# Mutating an antibody Fv against a bacterial carrier domain-containing protein

The target was a bacterial carrier domain-containing protein: MYQDKLRELLSKHGKLSVDAHGLETESDLYEAGLTSLTTVNLMLAIEDEFDVEFSDSMLSRKTFQSIGALCDALEELLD

The starting Fv, with heavy (HC) and light (LC) chains each numbered sequentially: VH: EVQLVESGGGLVQPGGSLRLSCAASEFISDYGLMSWVRQAPGKGLEWVSVIFGEFFTAYADSVKGRFTISRDSSKNTLYLQMNSLRAEDTAVYYCARLMRRSLKDYWGQGTLVTVSS VL: DIQMTQPPSPLFASVGDRVTITCRASQSITIFHAWYQQKPGKAPKLLIYKTGEFDSGVPSRFSGSGSETEFTLTISSLQPDDFATYYCQQGYIYDGTFGQGTKVEIK

All structures and binding outcomes here were predicted by computation rather than measured.

## LC Phe32 to His

Changing LC Phe32 to His in CDR-L1 left predicted binding about the same. Both rings lay against target Asp48, and the histidine added a hydrogen bond to it without evident benefit. The starting design remained the baseline.

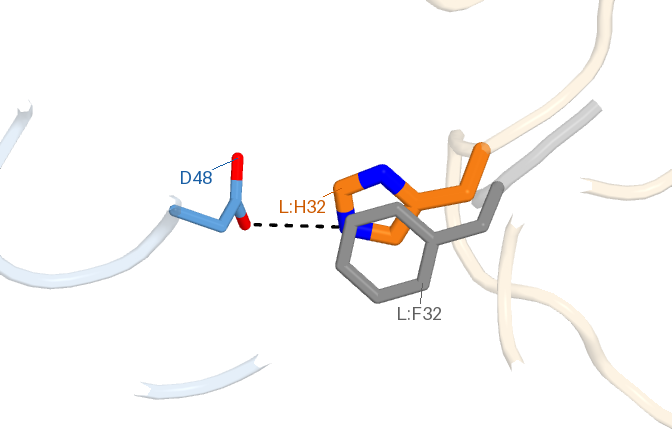
LC Phe32 to His beside target Asp48, with the old side chain gray, the new one orange and the target blue. Here and below, any dashes link polar atoms that lie close in one sampled model; the text counts only contacts that most of the models share.

## HC Arg101 to Asn and LC Tyr94 to Ile

The calculation disfavored HC Arg101 to Asn with LC Tyr94 to Ile. The CDR-H3 arginine had formed a salt bridge with target Asp51 and a hydrogen bond to the Val52 backbone, while the CDR-L3 tyrosine covered target Leu37. The design could not be placed reliably, so losing these contacts is only a plausible explanation.

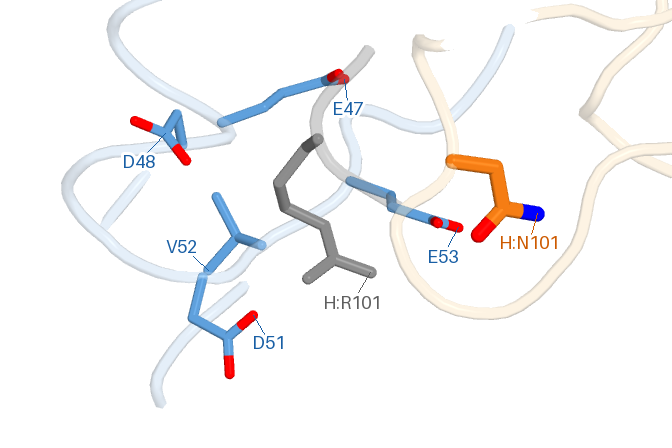
HC Arg101 to Asn, overlaid on the baseline pose, with target Glu47, Asp48, Asp51, Val52 and Glu53.

## HC Gly32 to Tyr and HC Arg100 to Gln

Predicted affinity was lower with HC Gly32 to Tyr and HC Arg100 to Gln. The CDR-H1 glycine had grazed target Leu59, and the CDR-H3 arginine had leaned on target Leu44. Added bulk or lost charge could have been responsible, but the new geometry was uncertain.

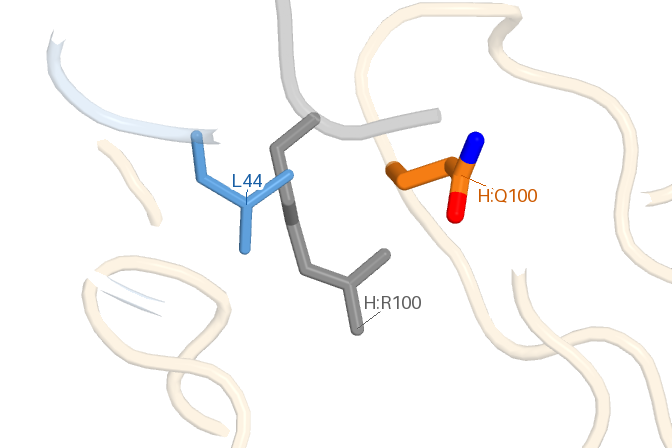
HC Arg100 to Gln near target Leu44.

## HC Leu33 to Pro and LC Ile93 to Val

With HC Leu33 to Pro and LC Ile93 to Val, the modelled interface improved, and this design became the baseline. In CDR-H1, light contacts with target Val40 and Leu44 gave way to equally light ones with Asp56 and Leu59. The CDR-L3 valine left target Asn41 and only brushed Leu44.

The benefit may have been indirect. HC Tyr31 reached target Ser57, and HC Glu54 met target Ser60 and made a backbone-to-backbone hydrogen bond with Leu59, although LC Lys50 lost its salt bridge to target Asp48. Neither mutation was tested alone.

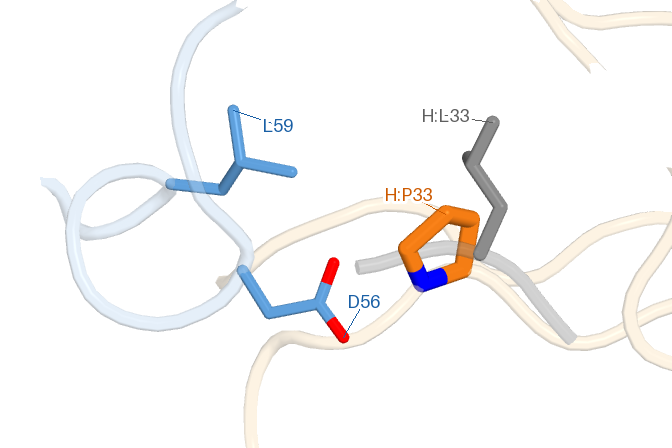
HC Leu33 to Pro near target Asp56 and Leu59, with the old binder overlaid on the new pose.

## LC Tyr94 to Phe

LC Tyr94 to Phe weakened predicted binding. The ring kept target Val40 and added Met43, but HC Phe55 lost contact with target Phe64. The contacts did not reveal why removing the hydroxyl mattered.

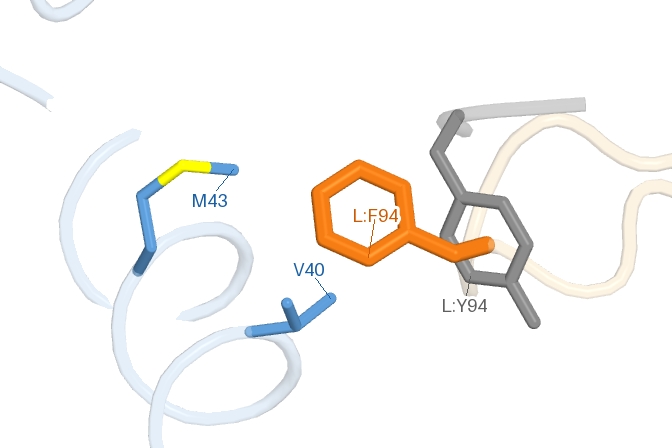
LC Tyr94 to Phe with target Val40 and Met43.

## HC Leu103 to Arg

HC Leu103 to Arg raised predicted affinity and was carried forward. The CDR-H3 leucine had made no lasting target contact, whereas arginine formed a salt bridge with target Glu53 and rested against Ser55. Its length and charge probably suited this acidic loop. HC Phe56 also gained target Leu37, while HC Ser102 lost a hydrogen bond to target Glu53.

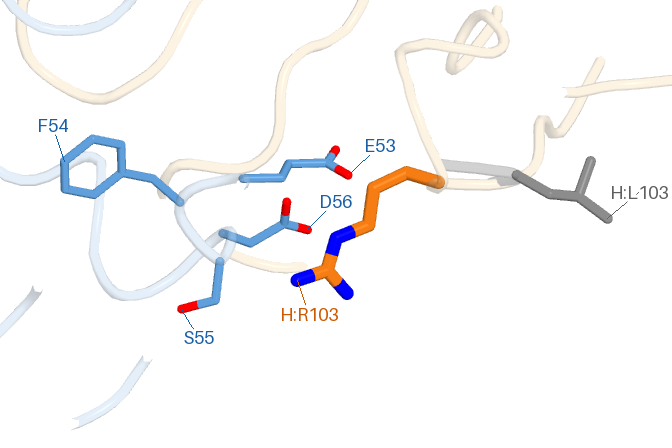
HC Leu103 to Arg with target Glu53, Phe54, Ser55 and Asp56.

## HC Gly53 to Asn

Predicted binding was much weaker after HC Gly53 to Asn in CDR-H2. Glycine had just reached target Leu59, and asparagine hydrogen-bonded to that residue's backbone. However, the binder shifted and, despite new contacts elsewhere, HC Tyr31 lost target Ser57, Leu59 and Ser60. There was probably little room for a side chain.

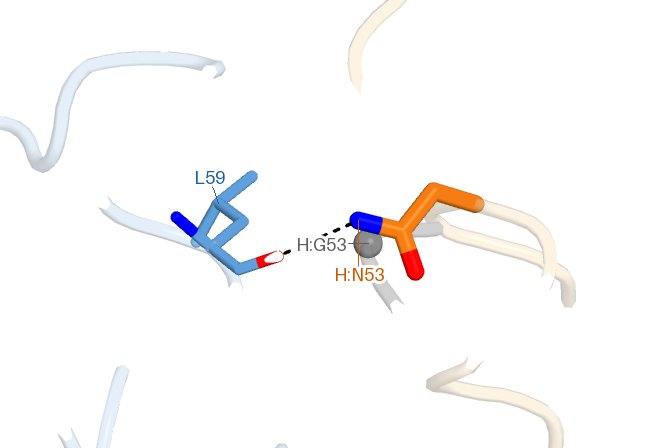
HC Gly53 to Asn beside target Leu59.

## HC Thr57 to Ile and LC Tyr94 to Phe

Combining HC Thr57 to Ile with LC Tyr94 to Phe made the modelled interface deteriorate sharply. HC position 57, in CDR-H2, engaged the target in neither form, and the LC ring stayed on target Val40. Among changes elsewhere, HC Glu54 lost its backbone bond to target Leu59, and HC Arg101 traded target Glu47 for Asp51. The phenylalanine had already been disfavored on an earlier baseline, so the isoleucine's share was unclear.

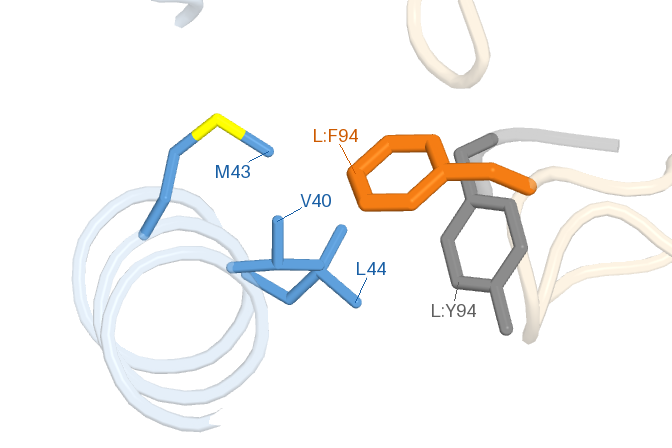
LC Tyr94 to Phe with target Val40, Met43 and Leu44.

## LC Ile31 to Thr and LC Gly52 to Ser

LC Ile31 to Thr and LC Gly52 to Ser left predicted affinity essentially unchanged and were not kept. These CDR-L1 and CDR-L2 positions had no persistent target contact before or after.

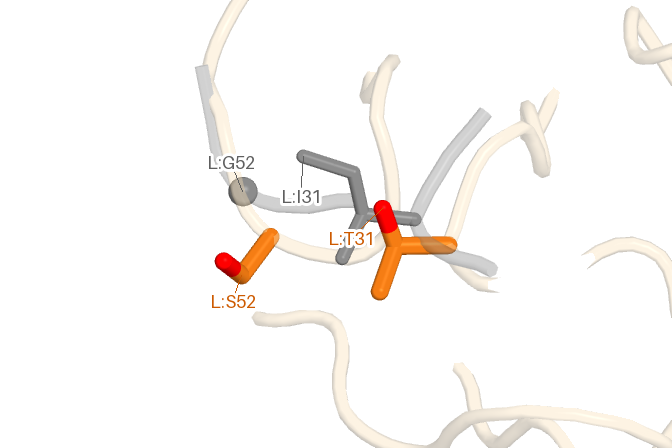
LC Ile31 to Thr and LC Gly52 to Ser, with no target residue close enough to draw.

## HC Phe52 to Leu and HC Phe55 to Glu

The design carrying HC Phe52 to Leu and HC Phe55 to Glu, both in CDR-H2, was expected to be a weaker binder. Leucine retained target Met43 and Leu59 and added Val40. HC Phe55 had covered target Thr39, Val40, Leu59, Ser60 and Phe64, whereas glutamate offered only a hydrogen bond to the target Arg61 backbone. The binder moved, and HC Tyr31 lost its contacts around target Leu59. A carboxylate probably suited this largely nonpolar patch poorly, though its effect was not isolated.

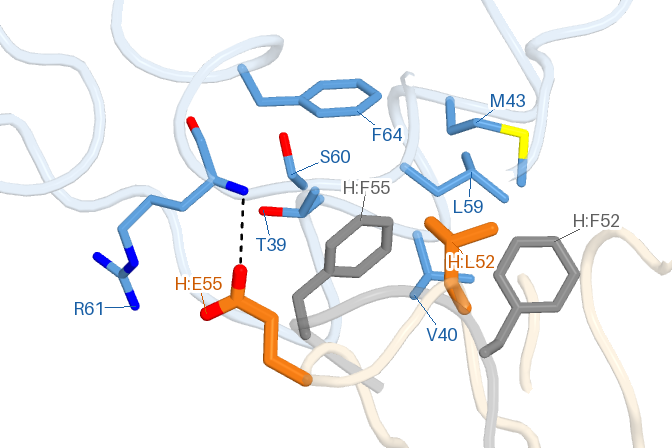
HC Phe52 to Leu and HC Phe55 to Glu among target residues including Val40, Met43, Leu59, Arg61 and Phe64.

## HC Gly32 to Gln and HC Ser102 to Val

HC Gly32 to Gln with HC Ser102 to Val was strongly disfavored by the calculation. The glycine had skimmed target Asp56, and the CDR-H3 serine had made a backbone hydrogen bond with target Glu53. Either larger residue might have disturbed its loop, but no dependable arrangement emerged.

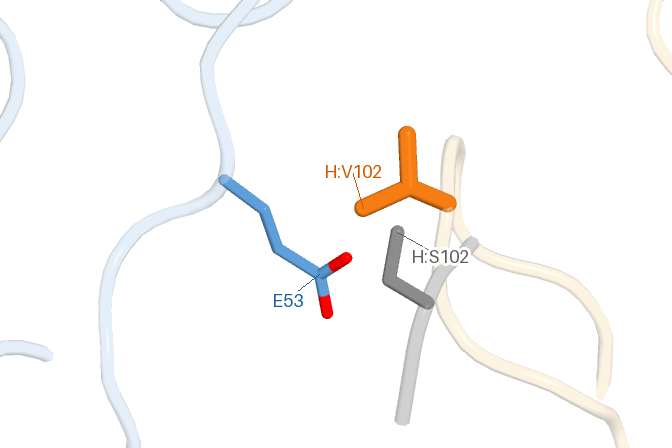
HC Ser102 to Val beside target Glu53.

## LC Tyr92 to Leu

LC Tyr92 to Leu lowered predicted affinity. The CDR-L3 tyrosine had lain against target Asp48 and hydrogen-bonded to it. Leucine, shorter and lacking a hydroxyl, found no stable partner. Losing that anchor may explain why the binder shifted, taking HC Tyr31 off target Ser57 and Ser60.

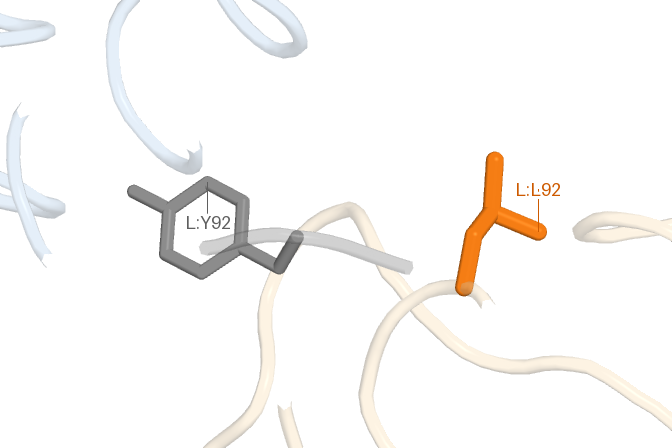
LC Tyr92 to Leu, with the old binder overlaid on the new pose and no target residue close enough to draw.

## HC Ser29 to Leu and HC Gly53 to Asn

Together, HC Ser29 to Leu and HC Gly53 to Asn gave far weaker predicted binding. The CDR-H1 serine had contacted target Asp56, with the glycine just touching target Leu59, and the new contacts could not be established. The asparagine alone had been very costly, so little could be concluded about the leucine.

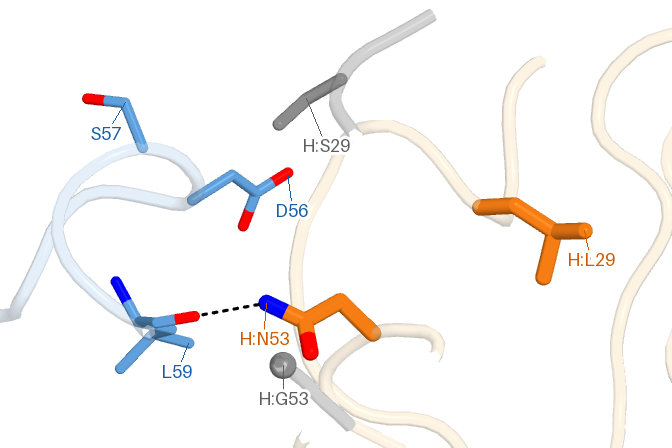
HC Ser29 to Leu and HC Gly53 to Asn with target Asp56, Ser57 and Leu59.

## HC Gly32 to His and HC Arg100 to Asn

After HC Gly32 to His and HC Arg100 to Asn, the modelled interface deteriorated severely. In this baseline the arginine formed salt bridges with target Glu47 and Glu53, which neutral asparagine could not reproduce. Histidine also added bulk near target Asp56. Either could have contributed, and the binder's placement was unreliable.

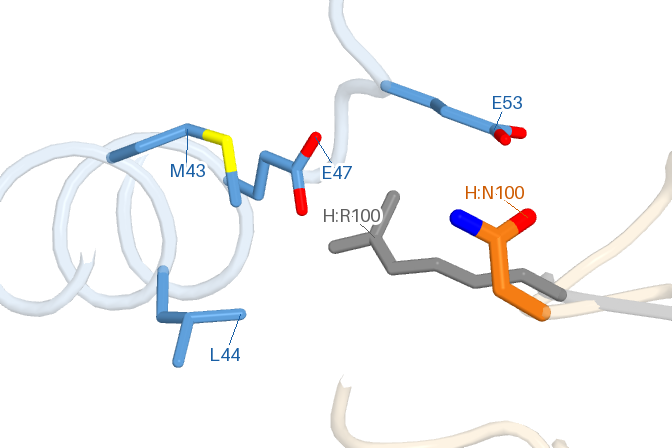
HC Arg100 to Asn, overlaid on the baseline pose, with target Met43, Leu44, Glu47 and Glu53.

## LC Asp55 to Glu

LC Asp55 to Glu made no appreciable difference to predicted binding, and the baseline stood. Neither acid engaged the target from this CDR-L2 position, although HC Arg101 lost its packing against target Glu53.

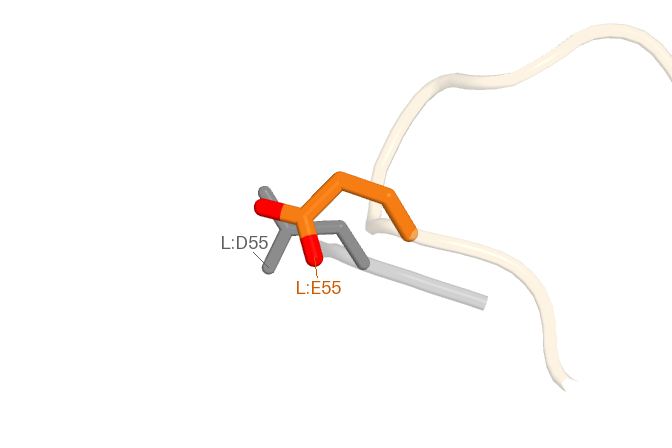
LC Asp55 to Glu, with no target residue near enough to show.

## HC Arg100 to Ala and HC Arg101 to Tyr

With HC Arg100 to Ala and HC Arg101 to Tyr, predicted affinity was much lower. Between them, the arginines had paired with target Glu47, Asp48 and Glu53. No trustworthy pose resulted, but removing both charges from this acidic surface was the likely cause.

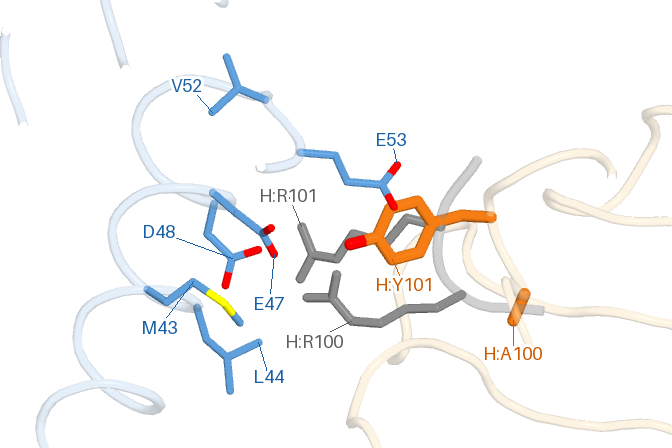
HC Arg100 to Ala and HC Arg101 to Tyr, overlaid on the baseline pose, with target residues including Glu47, Asp48 and Glu53.

## HC Phe52 to Leu and LC Asp95 to Pro

HC Phe52 to Leu with LC Asp95 to Pro gave much stronger predicted binding and became the baseline. Leucine again added target Val40 to Met43 and Leu59. LC position 95 had no consistent target contact in either form, though proline may have stiffened CDR-L3 or helped by removing a negative charge.

The binder repositioned. HC Pro33 moved from target Leu59 to Met43 and HC Phe56 reached target Tyr30, while HC Tyr31 lost target Ser57 and Ser60, and HC Asp30 approached the like-charged target Asp56. The gain could not be assigned to either mutation alone.

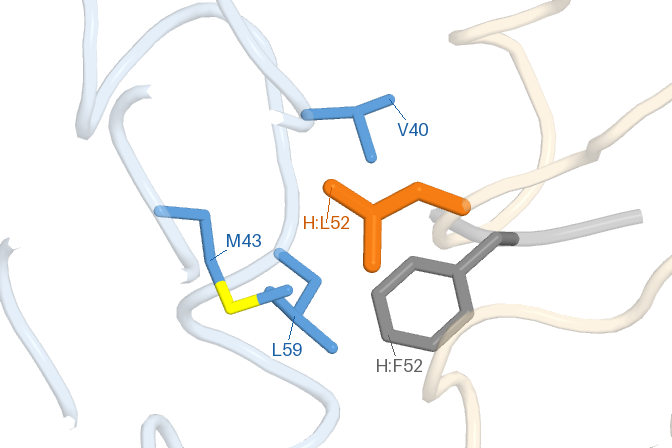
HC Phe52 to Leu with target Val40, Met43 and Leu59.

## What the predictions favored

That last design was the best overall, with a confidently modelled interface and far higher predicted affinity than the start. It carried HC Leu33 to Pro, Phe52 to Leu and Leu103 to Arg, plus LC Ile93 to Val and Asp95 to Pro.

Its sequence: VH: EVQLVESGGGLVQPGGSLRLSCAASEFISDYGPMSWVRQAPGKGLEWVSVILGEFFTAYADSVKGRFTISRDSSKNTLYLQMNSLRAEDTAVYYCARLMRRSRKDYWGQGTLVTVSS VL: DIQMTQPPSPLFASVGDRVTITCRASQSITIFHAWYQQKPGKAPKLLIYKTGEFDSGVPSRFSGSGSETEFTLTISSLQPDDFATYYCQQGYVYPGTFGQGTKVEIK

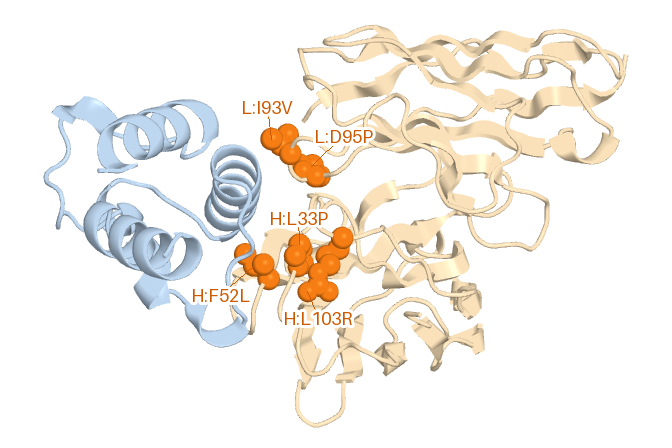
The final complex, with the target pale blue, the binder pale orange and the mutated side chains as orange spheres.

The predictions favored positive charge in CDR-H3, where HC Arg100, Arg101 and Arg103 finally paired with target Glu47, Asp48 and Glu53, respectively. They also favored nonpolar cover over target Val40, Met43, Leu44 and Leu59, supplied by HC Tyr31, Pro33 and Leu52 and LC Tyr94. An aromatic ring occupied the patch around target Thr39 and Phe64, first HC Phe55 and finally HC Phe56. Tyrosine was preferred to leucine at LC position 92 and to phenylalanine at LC position 94.

The calculation disfavored asparagine in place of HC Gly53. It also disfavored designs that enlarged HC Gly32, removed HC Arg100 or Arg101, or put an acid at HC position 55, although those changes were only ever tested in pairs.